Designing a minibinder against the thioesterase YbgC

The target is the acyl-CoA thioester hydrolase YbgC from Dermatophilus congolensis.

Target sequence: MGSQSNKIHESERSSVFYKVYYEDTDCLGMVYYANYFRFLERGRTEYLAERGYAISSLNEAGIVFVVAKVEADFKASARLGDTIEVLSSLTTPSPFKILFHQKICLDGKVLVKALTTLACIEEAGSLRRIPAELRS

Starting binder sequence: GEMNLRITFHFFIDEDGNPVVYVKIRDNDTGETMEFVFDLKEKKIKVISGTDFSFDKKELEKFVKFVLSLFQ

A model of the two together, with the target as the first chain:
Amino acid sequence: MGSQSNKIHESERSSVFYKVYYEDTDCLGMVYYANYFRFLERGRTEYLAERGYAISSLNEAGIVFVVAKVEADFKASARLGDTIEVLSSLTTPSPFKILFHQKICLDGKVLVKALTTLACIEEAGSLRRIPAELRS
Amino acid sequence: GEMNLRITFHFFIDEDGNPVVYVKIRDNDTGETMEFVFDLKEKKIKVISGTDFSFDKKELEKFVKFVLSLFQ
Repeated sequence: MGSQSNKIHESERSSVFYKVYYEDTDCLGMVYYANYFRFLERGRTEYLAERGYAISSLNEAGIVFVVAKVEADFKASARLGDTIEVLSSLTTPSPFKILFHQKICLDGKVLVKALTTLACIEEAGSLRRIPAELRS
Repeated sequence: GEMNLRITFHFFIDEDGNPVVYVKIRDNDTGETMEFVFDLKEKKIKVISGTDFSFDKKELEKFVKFVLSLFQ
């Protein structure tokens, strides 16, 4: 039997590009590790917006996503003037949680891999089910 | 070369009911780790464990505070 028990289907993938500016880098022109989390967050925000869940739409629906866990592997760094690509997709390991699968790439080379677990809650703080449109 | 790291943030409520974040930094080349708990109310590191690190505790707190501002 193959790995059927581990079958978590990604729904769709988004791709956004960001240019590295001086403010993102150290004195040697390399991106500070912490700033990669900013690029990752932007990728998640754009993923959701493309699917009708821009921040304003979430607020109107009373939906809040809160970060429960982040794991990030830093393998290489970008430099001032590089254009990096943030690739984002998600899976739904439970009715109340989404798991973002993200990579930051430069010319096909993976610089950062990240897994971010978000819990879906109502503004009152109780768990709520993930919108059906985000499920794979 | 470049530093090969894994950084983990895991949010939870500790035994006293305080919101905290567990942080783990792993050097993927050596397997060496540093682990600590950051108190979200006091905005301070409570516990440090792992091998000897060159990081200053105040610099670690600044790093964590900055990254946490991005999780809102």

All structures and outcomes here are computed by a structural model, so they are plausible predictions that no measurement has confirmed.

Trial 1 makes the swaps R6E and F63H in the binder, and computed binding goes down. Arg6, on the binder's first strand, forms a salt bridge with target Asp73; glutamate puts a negative charge beside that acid instead. On the binder's helix, Phe63 rests against target Ala34, whereas histidine lies against target Tyr33. Charge repulsion and poorer nonpolar packing are both plausible costs. The starting design remains the current lead.

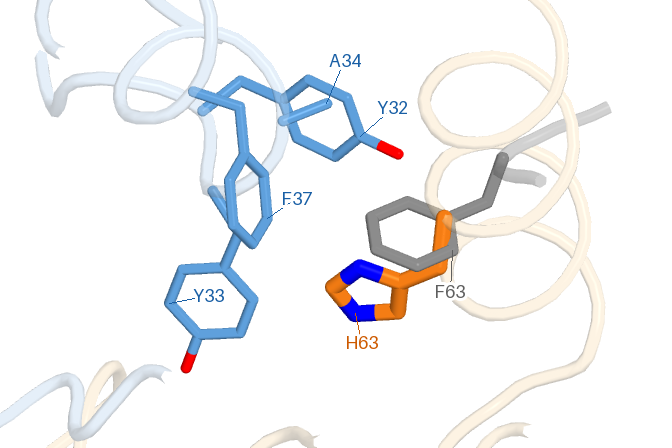
F63H is shown with the old side chain in gray, the new one in orange, and target Tyr32, Tyr33, Ala34 and Phe37 in blue. The close-ups each come from a single predicted structure, whose polar contacts are dashed; some don't hold up in repeat predictions, and the text doesn't count them.

Trial 2, with I7H and V67I, ranks far worse. On the first strand, histidine keeps Ile7's backbone hydrogen bond to target Ala72 and its contact with target Phe74, and also meets target Tyr33. On the helix, isoleucine at 67 holds target Phe37 but loses Ala34. These modest changes hardly explain so large a drop, though a polar histidine may be costly to bury among aromatic rings. Neither swap is kept.

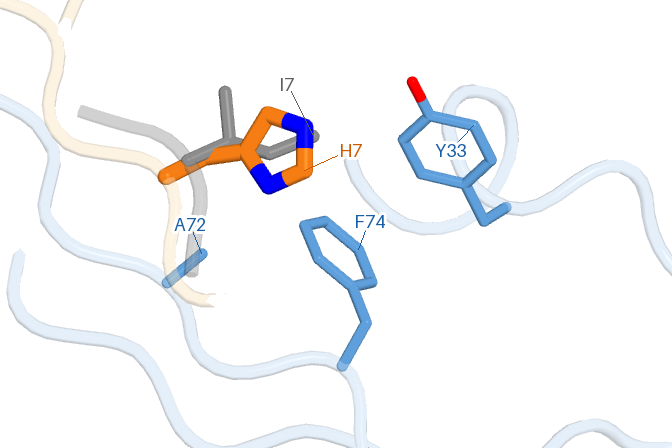
I7H is shown with target Tyr33, Ala72 and Phe74.

Trial 3 combines F9E and F71L, and predicted binding is sharply reduced. Binder Phe9, on the first strand, and Phe71, on the helix, both cover target Phe37 and Val70, with Phe71 also reaching target Val67. Glutamate at 9 keeps the backbone bond to target Val70 but loses Phe37, while leucine at 71 finds no lasting contact. The pair probably uncovers a hydrophobic patch and puts a charge beside it, and is discarded.

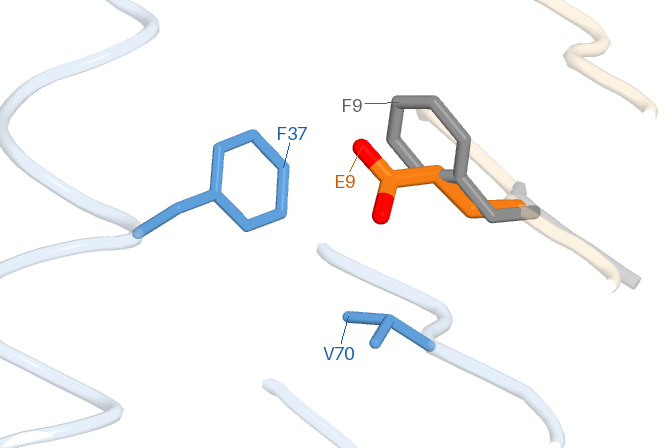
F9E appears beside target Phe37 and Val70.

In trial 4, G50N and F66H give a design that is predicted to bind better. Position 50, on the binder's fourth strand, has no stable contact with the target before or after. On the helix, Phe66 lies against target Ala34 and Asn35; histidine keeps the alanine contact and hydrogen bonds to the asparagine. A polar ring suits an amide neighbor, which may explain the gain, although the swaps are not tested separately. Both enter the current lead.

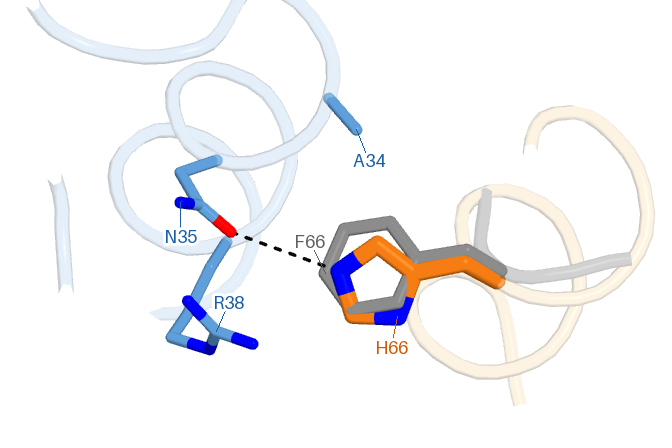
F66H is shown with target Ala34, Asn35 and Arg38.

Trial 5 introduces R6H and F9G, and computed binding goes down steeply. In the current lead, Arg6 forms salt bridges with target Glu71 and Asp73. Histidine still touches both, but replaces the bridges with a hydrogen bond to Asp73. Glycine at 9 retains its backbone bond, yet has no side chain to cover target Phe37 and Val70, and is generally a poor strand former. Either swap could contribute, and both are dropped.

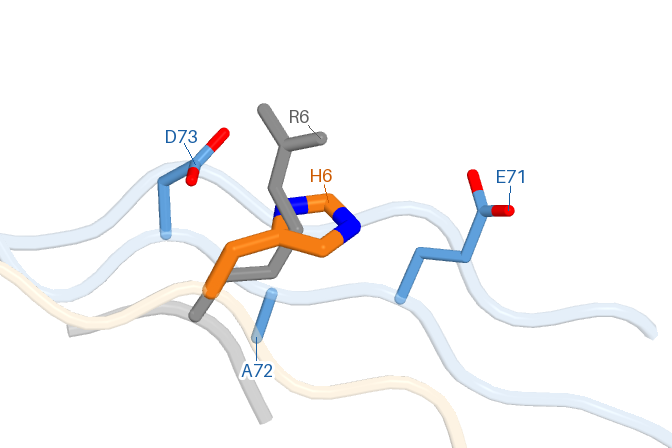
R6H is drawn with target Glu71, Ala72 and Asp73.

Trial 6 makes E2N, H10E and F11R, and predicted binding is essentially unchanged. Asn2, in the binder's opening loop, gains a backbone hydrogen bond with target Tyr33. On the first strand, Glu10 adds a salt bridge to target Lys69, while Arg11 keeps the backbone pairing with target Ala68 but gives up phenylalanine's contact with target Val67. Some helix packing is also lost, so gains and losses may cancel. The current lead stays.

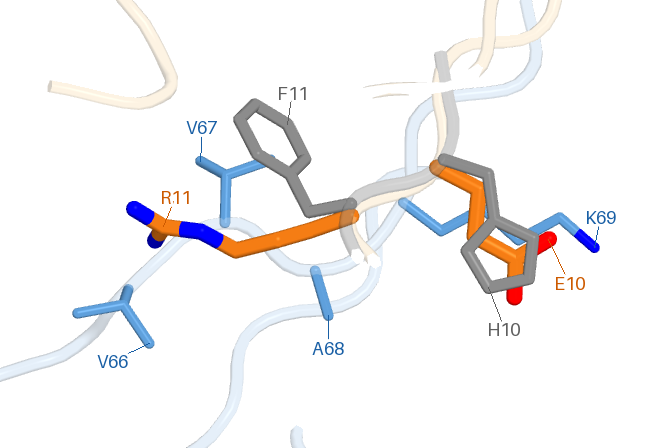
F11R and H10E are shown with target Val66, Val67, Ala68 and Lys69.

Trial 7, carrying F9Y, H66R and V67S, ranks about the same. Tyrosine at 9 covers target Phe37 and Val70 as phenylalanine does, which probably explains why it is tolerated. On the helix, Arg66 trades the hydrogen bond to target Asn35 for contact with target Tyr32, and the small Ser67 still touches target Phe37 but no longer Ala34. None is carried forward.

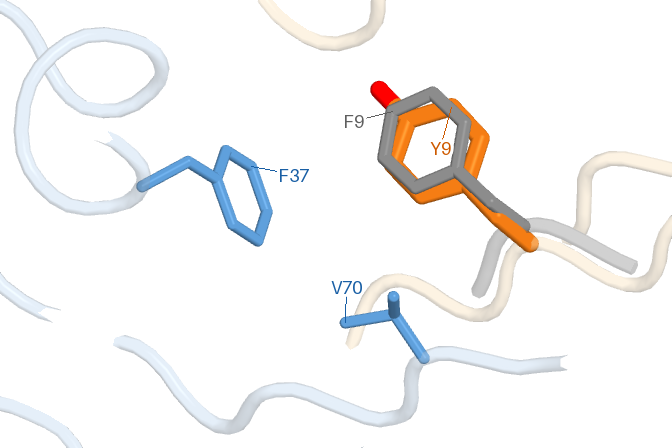
F9Y appears with target Phe37 and Val70.

With N4A and F11V, the trial 8 design is less likely to bind, by the model. Loop position 4 only grazes target Phe74 in either form. Valine at 11 stays paired with target Ala68 but loses target Val67. Arginine loses that contact too in trial 6 without a net penalty, so this alone is a weak explanation. Here the binder also shifts on the target and His66 loses its hydrogen bond to target Asn35, which may matter more. The swaps are set aside.

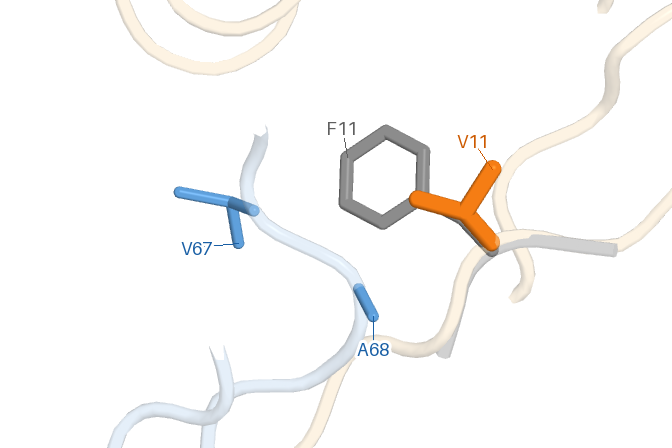
F11V is shown with target Val67 and Ala68.

Trial 9 makes N4Q, L70V and F71R, and predicted binding is reduced. Gln4 merely brushes target Phe74 and Lys75. At the helix end, shortening Leu70 to valine keeps contact with target Arg38 but loses Phe37. Arginine at 71 abandons target Phe37, Val67 and Val70 for a glancing contact with Glu41. Withdrawing both side chains from the hydrophobic patch at once is a likely cost, and the current lead stands.

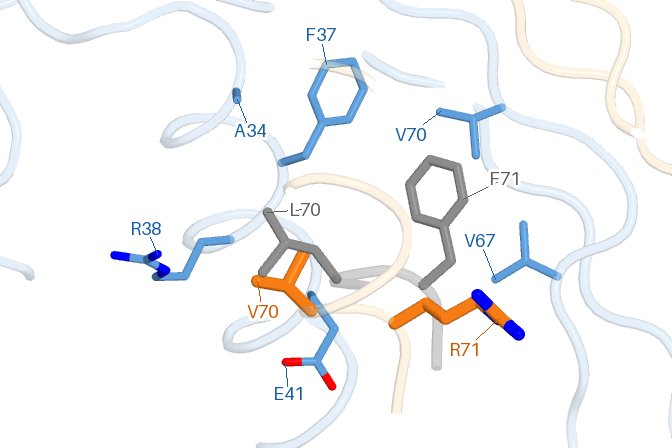
L70V and F71R are drawn with target Ala34, Phe37, Arg38, Glu41, Val67 and Val70.

Trial 10 brings L5M, F9V and L70H, and the design ranks worse. Both strand positions keep their backbone bonds, but Met5 loses leucine's contact with target Tyr33, and Val9 no longer packs against target Phe37 and Val70. Histidine at 70 still meets target Phe37 and Arg38, though with a more polar surface. These swaps are dropped, and the result suggests that strand pairing needs side-chain packing to support it.

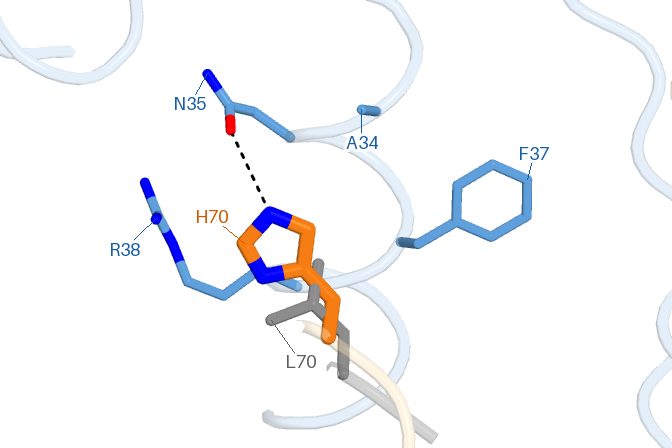
L70H is shown with target Ala34, Asn35, Phe37 and Arg38.

Trial 11 combines F9M, H10E and S69R, and computed binding goes up. Methionine at 9, long and nonpolar, preserves the contacts with target Phe37 and Val70. Glu10 lies against target Lys69 as histidine does, now with a complementary charge, although no salt bridge forms. On the helix, Ser69 has no regular partner, whereas arginine forms a salt bridge with target Glu41 while approaching the like charge of target Arg38. Binder Ile7 and Lys62 also gain contacts with target Tyr33 and Tyr32, respectively. The credit cannot be divided, and all three swaps join the current lead.

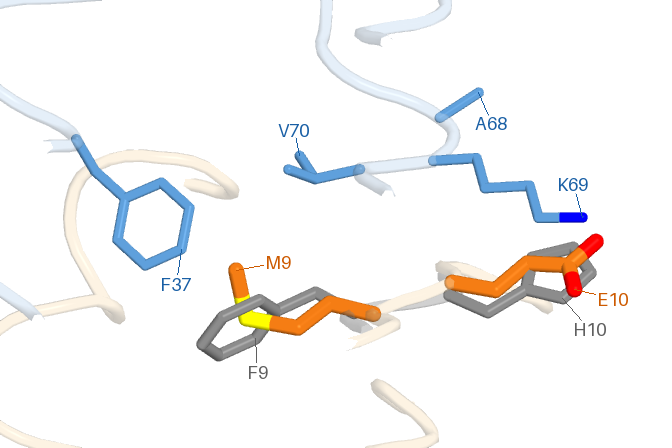
F9M and H10E appear with target Phe37, Ala68, Lys69 and Val70.

In trial 12, R6N, K62L and H66T leave computed binding about level. Asn6 replaces the salt bridges to target Glu71 and Asp73 with a hydrogen bond to Asp73. On the helix, Leu62 touches target Tyr32 as lysine does, and Thr66 keeps target Tyr32 and Ala34 while adding Asn35. A positive charge at 6 therefore seems dispensable, at least alongside these helix swaps. The current lead is retained.

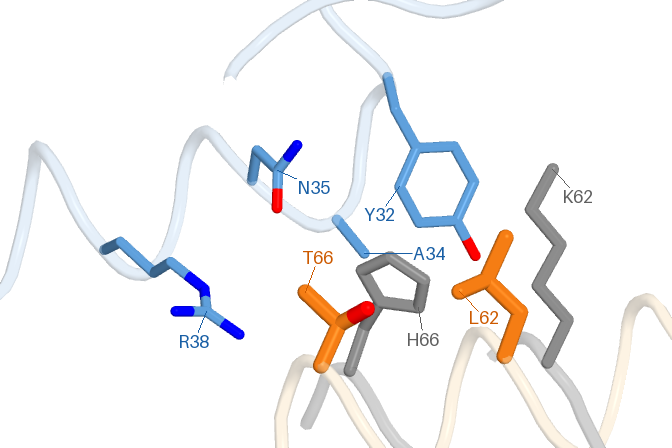
H66T and K62L are shown with target Tyr32, Ala34, Asn35 and Arg38.

Trial 13 makes F11Y, F55A and R69E, and the design ranks about the same. Tyr11 preserves the pairing and packing with target Ala68. Alanine at loop position 55 loses phenylalanine's contact with target Tyr33. Glu69 exchanges the salt bridge to target Glu41 for one to Arg38; with opposite target charges nearby, this position can apparently use either sign. No swap is kept.

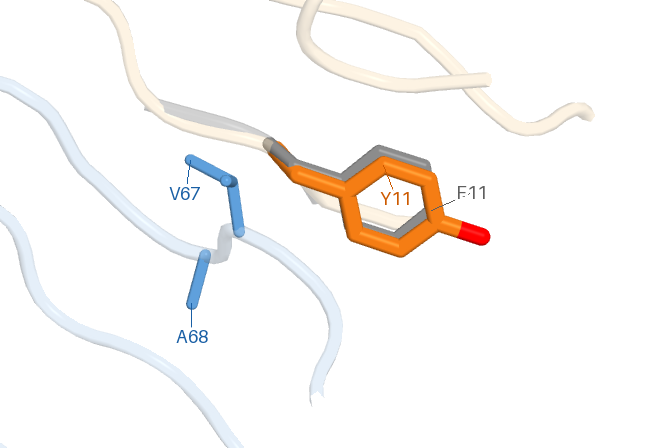
F11Y is drawn with target Val67 and Ala68.

Trial 14, with F63M and F71Y, yields a design predicted to bind worse. Met63 keeps target Tyr33 and Ala34 and adds Phe37. Tyr71 leaves target Val67 for Phe65 and Val66, hydrogen bonding to the Phe65 backbone. Meanwhile, binder Met9 loses its packing against target Val70, and binder Lys62 and His66 lose target Tyr32. The new contacts may come at the expense of better ones, and both swaps are discarded.

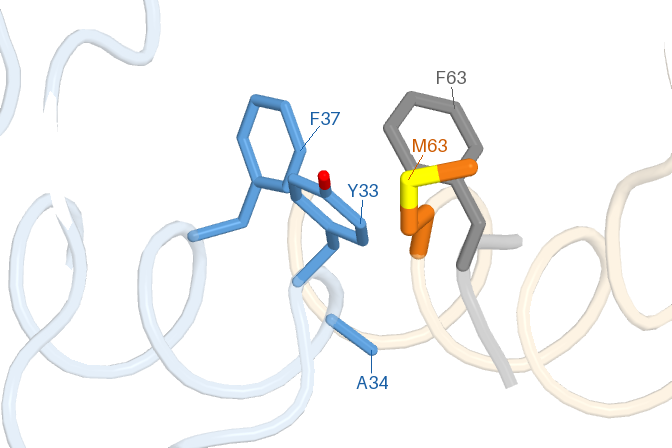
F63M is shown with target Tyr33, Ala34 and Phe37, with the old binder overlaid on the new pose.

Trial 15 introduces T8V and L70V, and predicted binding is improved. Thr8 only skims the target strand, whereas valine, a good strand former, packs against target Glu71. Binder Val70 keeps leucine's contact with target Phe37. His66 gains a hydrogen bond to the backbone of target Ala34 and contact with Asn35, although Arg69 loses its salt bridge. Unlike in trial 9, L70V here has Phe71 beside it, and the smaller residue may let the helix settle differently. Neither swap is isolated, and both enter the current lead.

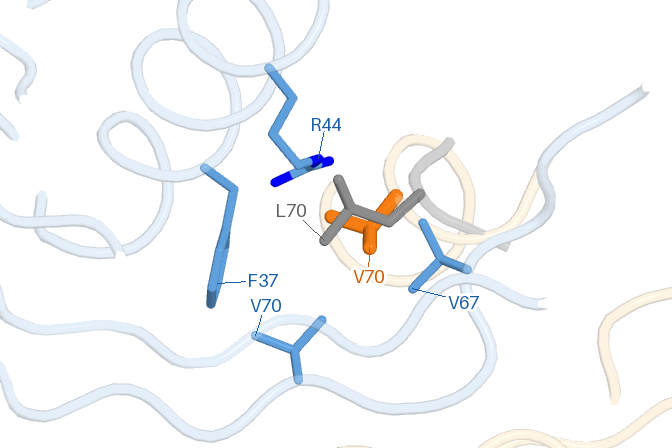
L70V appears with target Phe37, Arg44, Val67 and Val70.

Trial 16 makes G1D and K62R, and computed binding holds about steady. Gly1, at the binder's tip, just brushes target Met30, while aspartate has no lasting contact. Arg62 lies against target Tyr32 much as lysine does, as expected of another long, positive side chain. Binder Glu59 gains a hydrogen bond to target Tyr33 without evident benefit, so the current lead stays.

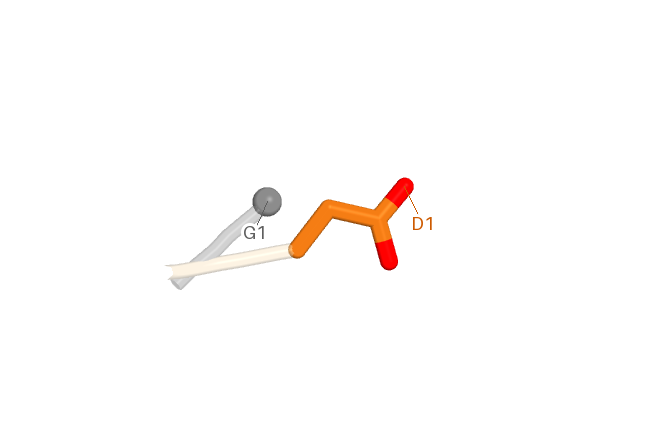
G1D is shown with no target residue near enough to draw.

In trial 17, F11R and K62R leave predicted binding essentially unchanged. Arg11 keeps the pairing and packing with target Ala68 and adds a hydrogen bond to the backbone of target Val67, while Arg62 again rests on target Tyr32. Arginine's long carbon stem may substitute adequately for the ring at 11. Neither swap is adopted.

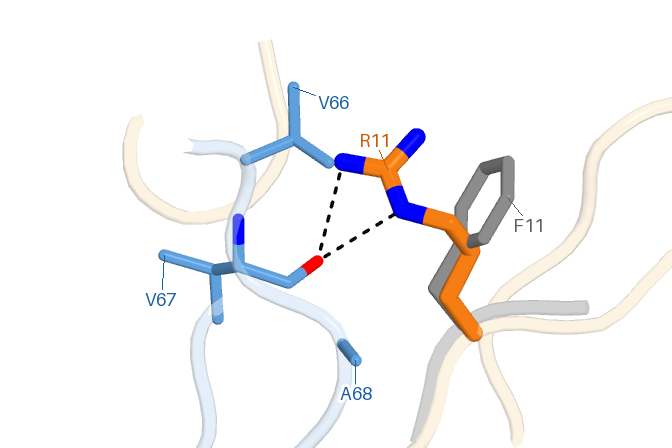
F11R is drawn with target Val66, Val67 and Ala68.

The best design overall comes from trial 15 and carries T8V, F9M, H10E, G50N, F66H, S69R and L70V. It ranks far better than the start, and its interface is predicted with confidence.

Final binder sequence: GEMNLRIVMEFFIDEDGNPVVYVKIRDNDTGETMEFVFDLKEKKIKVISNTDFSFDKKELEKFVKHVLRVFQ

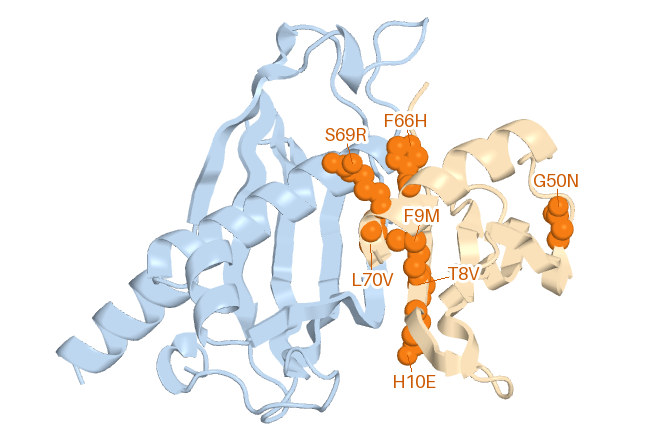
The final complex has the target in pale blue and the binder in pale orange, with side chains that differ from the start as orange spheres.

The predictions favor a binder whose strand pairs through positions 5, 7, 9 and 11 with the backbone of target Phe74, Ala72, Val70 and Ala68, while nonpolar side chains cover the adjacent surface. Binder Met3, Leu5 and Ile7 gather around target Tyr33 and Phe74. Position 9 appears to need a largely nonpolar side chain long enough to reach target Phe37: methionine, phenylalanine or tyrosine. Position 11 accepts phenylalanine, tyrosine or arginine. On the strand's other face, the favored design sets Arg6 and Val8 beside target Asp73 and Glu71, and Glu10 beside target Lys69.

On the binder's helix, the predictions favor Phe63 against target Tyr33 and Ala34, a polar residue such as His66 near target Asn35, Val70 against target Phe37, and Phe71 against target Val67. Positions 62 and 69 are more permissive. Since swaps come in groups, the warnings are inferences, but the predictions point away from glutamate at 6, histidine at 7, short or charged residues at 9, valine at 11, and replacing either Phe63 or Phe71.